Designing a minibinder for a DUF1667 domain-containing protein

The target, a DUF1667 domain-containing protein from Desulfobacterales: MEKPAEKKTKRKKEPKPLNRDKAKRYTCIVCPACCDLETDGVEVNGARCPKGEAFAKQEMIAPLRVITTTVRCETSKGVRMLPVKTACPVPLALIPEVMKQVKALRLSEIPAIGTPLKTGSSSESVEWVVTGELD

The starting binder, 67 residues long: GIIIFNSAGLPGLPDKDGRSLFIMDVDDKEEIEASIKLLERQLRKVKNPKYRRDILEAIEILREMLN

Here is the predicted structure of the unmutated complex.
Amino acid sequence: MEKPAEKKTKRKKEPKPLNRDKAKRYTCIVCPACCDLETDGVEVNGARCPKGEAFAKQEMIAPLRVITTTVRCETSKGVRMLPVKTACPVPLALIPEVMKQVKALRLSEIPAIGTPLKTGSSSESVEWVVTGELD
Amino acid sequence: GIIIFNSAGLPGLPDKDGRSLFIMDVDDKEEIEASIKLLERQLRKVKNPKYRRDILEAIEILREMLN
Repeated sequence: MEKPAEKKTKRKKEPKPLNRDKAKRYTCIVCPACCDLETDGVEVNGARCPKGEAFAKQEMIAPLRVITTTVRCETSKGVRMLPVKTACPVPLALIPEVMKQVKALRLSEIPAIGTPLKTGSSSESVEWVVTGELD
Repeated sequence: GIIIFNSAGLPGLPDKDGRSLFIMDVDDKEEIEASIKLLERQLRKVKNPKYRRDILEAIEILREMLN
């Protein structure tokens, strides 16, 4: 008779009790596995890596959002709207200012997918990544 | 005009993160028309029904802004 006691399973995959009054669920955005996370702000269940655990805790402390938007490009073929996203989640409370800053970008060429773009000041800069191609 | 969706992973990303916001802020006819073309291309790539519905709603709103 076989006993399936794996040491690694005990360390990382054991669910921890959560305060059910505070428990919330999140989908991880830092990992391609898109882990289903549950946290009360202190413990995190469902994370496969430390980055997922930190993500869930941050959502509870101060909600962060990845912003997906479009930026005006003035090309030789006319106006195109370039899809971009924030490289990292930004605080929810800052979204109006973040949108004001990204809307102020003036692009005259079409950057490739993955190209970083930066908005804001030295103390409050936001980095964006191009996520789509234009035709 | 401002369009906000809680979950529409705009081109290249389906909404798997649950916390993405798709925000469009378009000013003039050229931006609206270009945005519609972009979303129509995305619609041809996206299969998830929720994302498709979000994209279709965004297109509909943009078309109404042209009127």

The site centers on a target strand, Val66 to Thr70, which pairs with the binder's second strand. Beside it, target Ile95, Met99, Met81 and Pro83 offer nonpolar surface, while target Arg72, Lys103 and Asp135 supply charges.

All structures and effects on binding here are computed, so they are plausible estimates rather than measurements. Each candidate is made from the running best, initially the starting binder, and its changes carry forward only if it takes over that role.

What follows from Asp17→Asn and Ser35→Leu, where the binder's loop aspartate rests on target Ile29 and its helix serine grazes target Met81? Predicted affinity falls sharply. Asn17 only brushes target Ile29 and Val30, and Leu35 finds no lasting partner. A looser loop or an exposed leucine could be responsible.

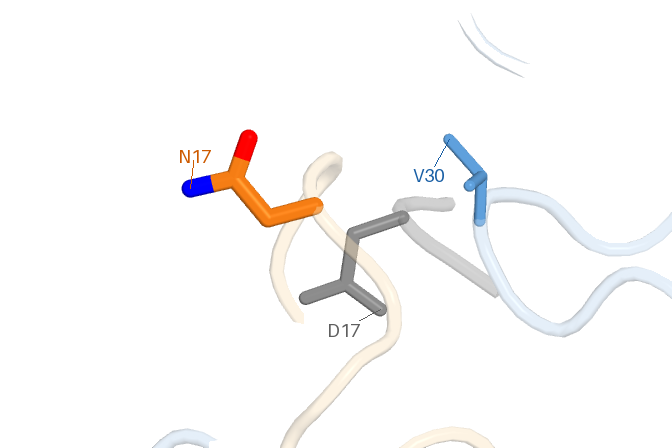
Asp17→Asn near target Val30, with the old side chain gray, the new one orange and the target blue. In every panel, a dashed line is a polar contact in that particular model; the text follows the consensus of the predictions, so the two can differ.

Binder Ile23 nestles against target Ile67 and Met99, and binder Asp25 forms a salt bridge with target Lys103. How do Ile23→Ser and Asp25→Trp fare? They are predicted to destabilize the complex. Ser23 keeps the backbone hydrogen bonds but loses target Ile67. Trp25 lies against target Met99 and Lys103, perhaps partly offsetting the lost packing and charge pairing.

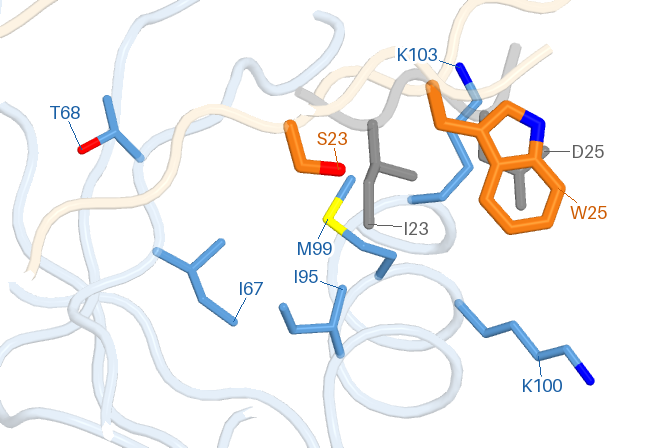
Ile23→Ser and Asp25→Trp with target Ile67, Met99 and Lys103.

What about Lys16→Phe, at a loop position with no stable contact, and Glu30→Thr, where the glutamate pairs with target Arg72 and touches Val79? Predicted affinity is essentially unchanged. Thr30 gives up the salt bridge, Phe16 skims target Val30 and Cys31, and binder Gly18 gains a backbone hydrogen bond to target Ile29. Gains and losses may cancel, and neither change is kept.

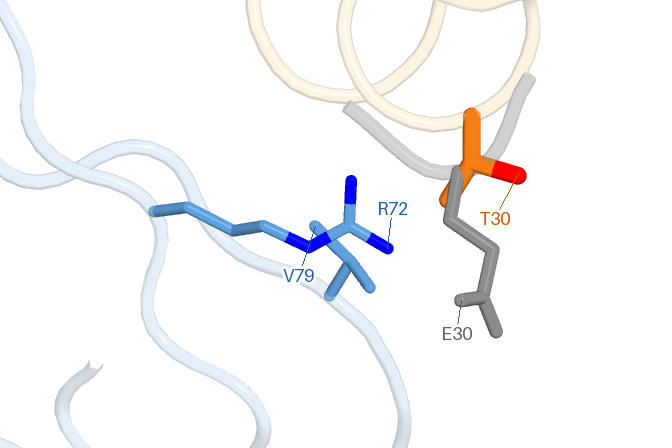
Glu30→Thr beside target Arg72 and Val79.

Binder Met24 lightly touches target Thr69 and Thr70, while binder Arg41 bonds to target Asp135 and the Glu133 backbone. What do Met24→Asn and Arg41→His do? Predicted affinity falls steeply. Asn24 hydrogen-bonds to both threonines, but His41 hardly reaches target Asp135. Burying a polar amide may cost more than its bonds repay, though the lost salt bridge could also matter.

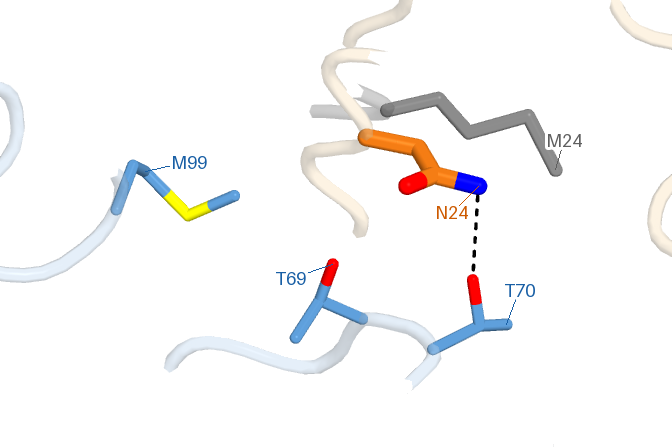
Met24→Asn with target Thr69, Thr70 and Met99.

How does the binder's first helix take Leu38→Val and Arg41→Glu, at positions touching target Pro83 and Asp135 respectively? The pair is predicted to destabilize the complex. Val38 meets target Met81 instead of Pro83, and Glu41 has no lasting contact. Valine is probably too short to reach the proline, and glutamate may be repelled by the target's acidic end.

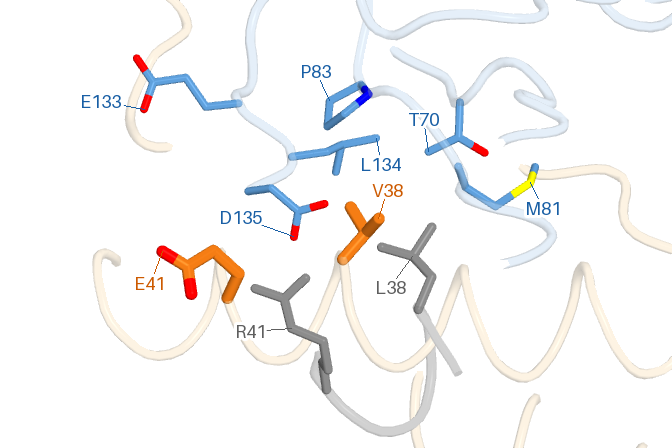
Leu38→Val and Arg41→Glu near target Met81, Pro83 and Asp135.

Binder Asp25 and Glu31 form salt bridges with target Lys103 and Arg72 respectively. What comes of Asp25→Glu and Glu31→Gln? There is a large fall in predicted affinity. The binder shifts and both bridges disappear, although contacts with target Lys103 and Met81 remain. Glu25 is still negative, which suggests that this pairing depends on reach as well as charge.

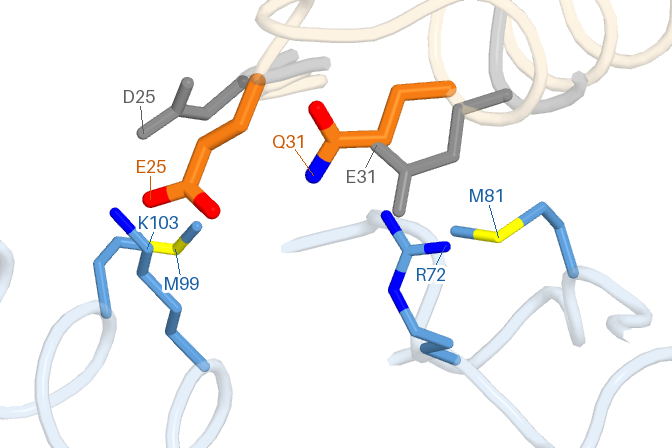
Glu31→Gln and Asp25→Glu with target Arg72, Met81 and Lys103.

What happens with Ile23→His and Ala34→Glu, where the isoleucine contacts target Ile67 and Met99 and the alanine sits against target Arg80 and Met81? Predicted affinity falls markedly. Glu34 gains a salt bridge to target Arg80, while His23 trades target Ile67 for Ile95. A polar ring in this nonpolar patch is a likely cost, though the changes are not tested separately.

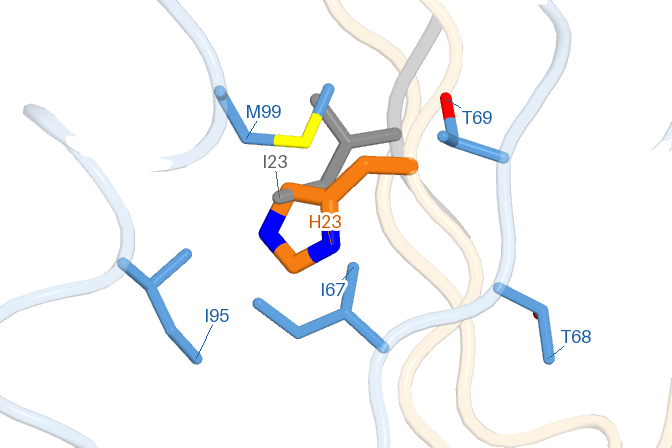
Ile23→His among target Ile67, Ile95 and Met99.

Binder Lys16 has no regular partner, whereas binder Ile23 lies along the target strand at Ile67. Where do Lys16→Ile and Ile23→Asn lead? They are predicted to destabilize the complex severely. The binder cannot be placed reliably, so its new contacts are unknown. The serine and histidine candidates suggest that polarity at position 23 is again a problem.

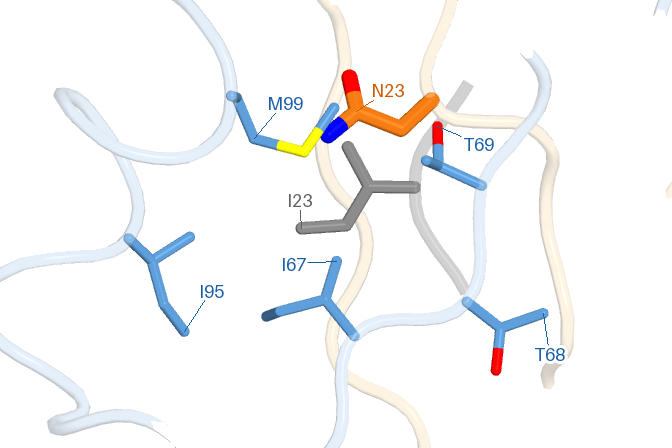
Ile23→Asn overlaid on the earlier pose, near target Ile67, Ile95 and Met99.

What is the effect of Arg19→Pro and Lys37→Arg, where the loop arginine pairs with target Glu59 and the helix lysine has no persistent contact? Predicted affinity rises, and this candidate becomes the running best. Pro19 settles against target Ile29, Val30, Phe55 and Arg65, with a backbone hydrogen bond to target Val66. Arg37 sits near the similarly charged target Arg80. Proline therefore seems the likelier contributor, covering nonpolar surface and perhaps stiffening the loop, but neither change is tested alone.

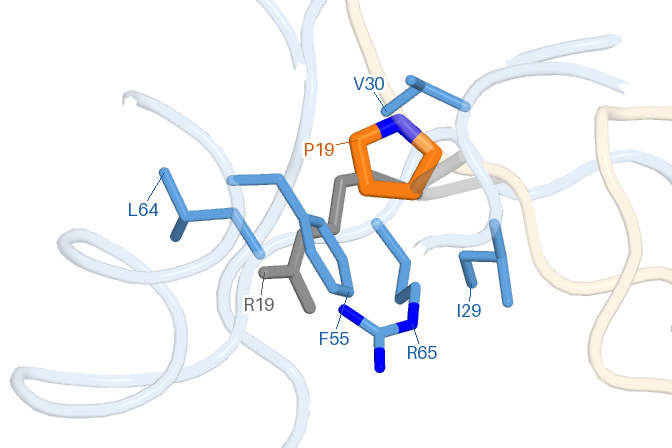
Arg19→Pro with target Ile29, Val30, Phe55 and Arg65.

Binder Gln42, in the first helix, makes no sustained contact with the target. What does Gln42→Trp do? It is predicted to stabilize the complex and joins the running best. Trp42 rests on target Pro83, while binder Ser7 and Leu13 gain contacts with target Thr68. The broad indole probably helps by covering the proline ring and extending the nonpolar interface.

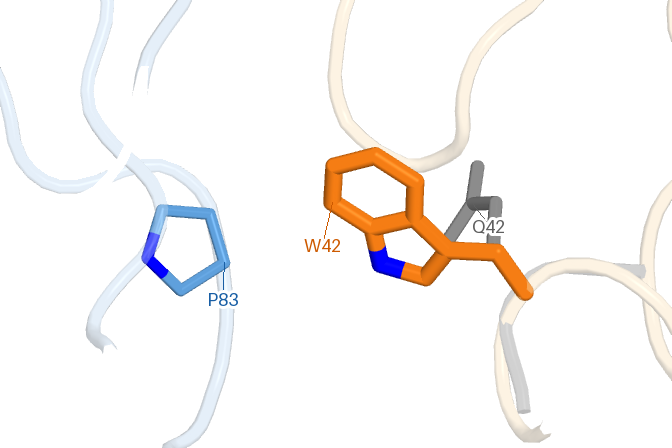
Gln42→Trp beside target Pro83.

How do Pro19→Glu and Leu21→Ile compare, given that the proline covers target Ile29, Val30 and Phe55 and the strand leucine leans on target Arg65? Predicted affinity falls. Both new residues keep the same partners, so the contacts do not explain the result. A more flexible loop or a charge beside nonpolar groups might contribute.

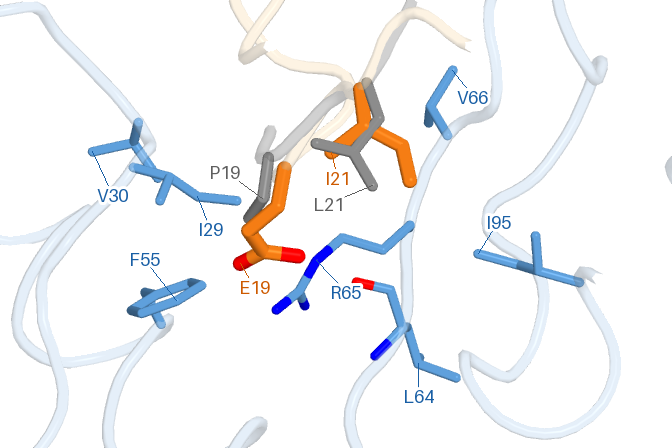
Pro19→Glu and Leu21→Ile with target Ile29, Val30, Phe55 and Arg65.

Binder Phe22 lies across target Thr68, Thr69 and Thr70. What results from Phe22→Arg? This change is predicted to destabilize the complex greatly. Arg22 only grazes the threonines, and binder Asp27 loses its salt bridge to target Lys103. A flexible, charged chain apparently cannot replace the flat ring against this strand.

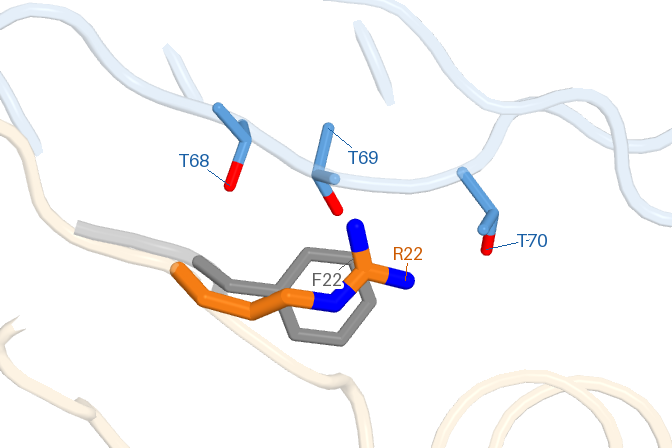
Phe22→Arg over target Thr68, Thr69 and Thr70.

And Phe22→Ile with Arg41→Val, replacing that same ring and an arginine that bonds to the target backbone from Glu133 to Asp135? Here predicted affinity falls. Ile22 reaches only target Thr68, and Val41 makes just glancing contact with target Asp135. Reduced strand coverage and lost hydrogen bonds are both plausible causes.

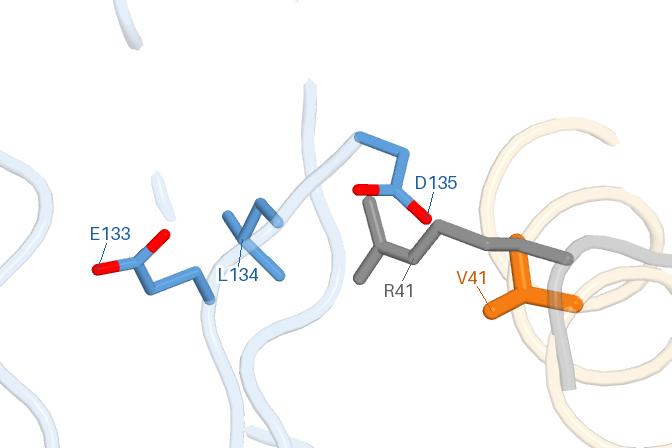
Arg41→Val near target Glu133, Leu134 and Asp135.

Binder Phe22 spans the target threonines, and binder Ile23 faces target Ile67 and Met99. What do Phe22→Leu and Ile23→Phe bring? Predicted affinity falls a long way. Leu22 retains only target Thr68. Phe23 adds target Ile95, but binder Asp25 loses its salt bridge to target Lys103. Shape seems to matter alongside hydrophobicity: leucine may cover too little, and phenylalanine may crowd its site.

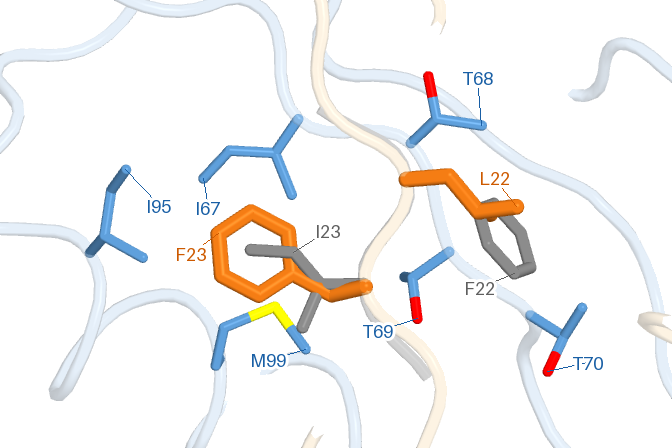
Ile23→Phe and Phe22→Leu with target Ile67, Thr68, Ile95 and Met99.

What of Leu10→Glu and Ser20→Trp, where the loop leucine brushes target Thr68 and the strand serine touches target Val66? Together they are predicted to destabilize the complex. Glu10 hydrogen-bonds to target Thr131, and Trp20 spreads over target Val66, Thr68 and Lys85. However, binder Ser7 and Leu13 lose their contacts with target Thr68, and binder Asp17 its salt bridge to target Lys85. The bulky ring may displace useful neighbors.

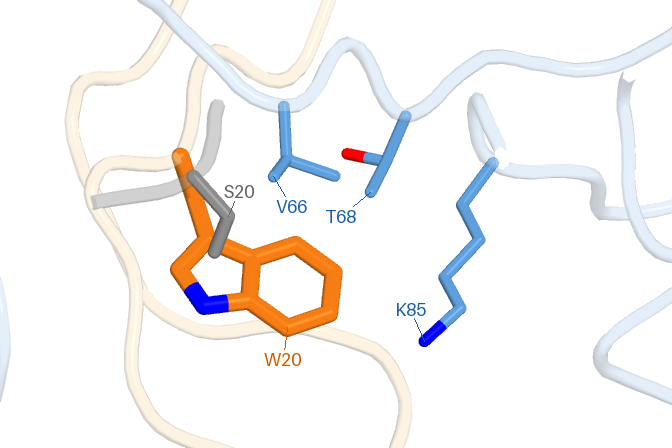
Ser20→Trp with target Val66, Thr68 and Lys85.

Binder Leu13 touches target Thr68 and Lys85, and binder Leu38 touches target Pro83 and Asp135. How do Leu13→Met and Leu38→Phe turn out? Predicted affinity holds about level, and the running best stays. Met13 keeps target Thr68. Phe38 meets target Thr70 and Pro83, but binder Trp42 loses that proline, so one ring may simply substitute for another.

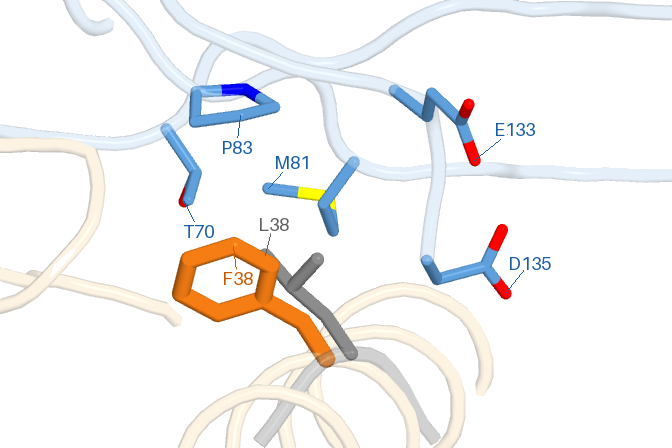
Leu38→Phe near target Thr70, Met81 and Pro83.

What follows from Pro14→Asp and Arg41→His, where the loop proline skims target Lys85 and the arginine bonds to the backbone at the target's end? Predicted affinity rises, and both changes are kept. Asp14 has no stable partner, but binder Gly12 gains a backbone hydrogen bond to target Lys85, possibly because the loop can rearrange. His41 hydrogen-bonds to target Asp135, and binder Met24 settles on target Thr70. The credit cannot be divided. Histidine's tolerance here points toward Met24→Asn as the earlier liability, although the surrounding design also differs.

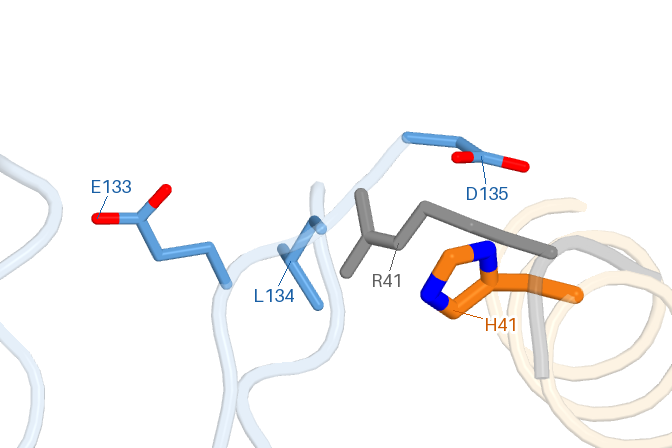
Arg41→His beside target Glu133, Leu134 and Asp135.

The best design overall carries Pro14→Asp, Arg19→Pro, Lys37→Arg, Arg41→His and Gln42→Trp. Its predicted affinity is far above that of the starting binder, and its interface is modelled with confidence.

Its sequence: GIIIFNSAGLPGLDDKDGPSLFIMDVDDKEEIEASIRLLEHWLRKVKNPKYRRDILEAIEILREMLN

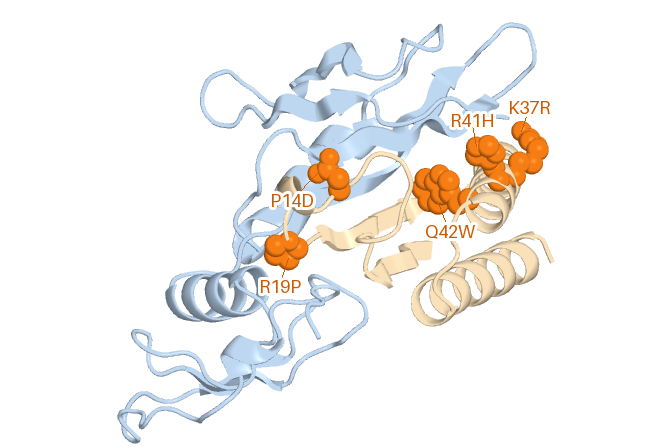
The final complex, with the target pale blue, the binder pale orange and side chains that differ from the start as orange spheres.

For this target, the predictions favor a binder strand paired with target Val66 and Thr68, carrying an aromatic ring at position 22 over the threonines and isoleucine at 23 against target Ile67 and Met99. Methionine appears preferable to asparagine at 24. On the flanks, they favor proline at binder position 19 against target Ile29, Val30 and Phe55, and large nonpolar residues at binder positions 38 and 42 around target Pro83.

At the edges, the predictions favor keeping binder Asp25 and Glu31 paired with target Lys103 and Arg72, and a hydrogen-bond donor, histidine or arginine, at binder position 41 near target Asp135. They argue against arginine at 22 and, less certainly because the changes come in pairs, against smaller aliphatic residues there, polar or oversized residues at 23, bulk at 20, and glutamate at 19 or 41.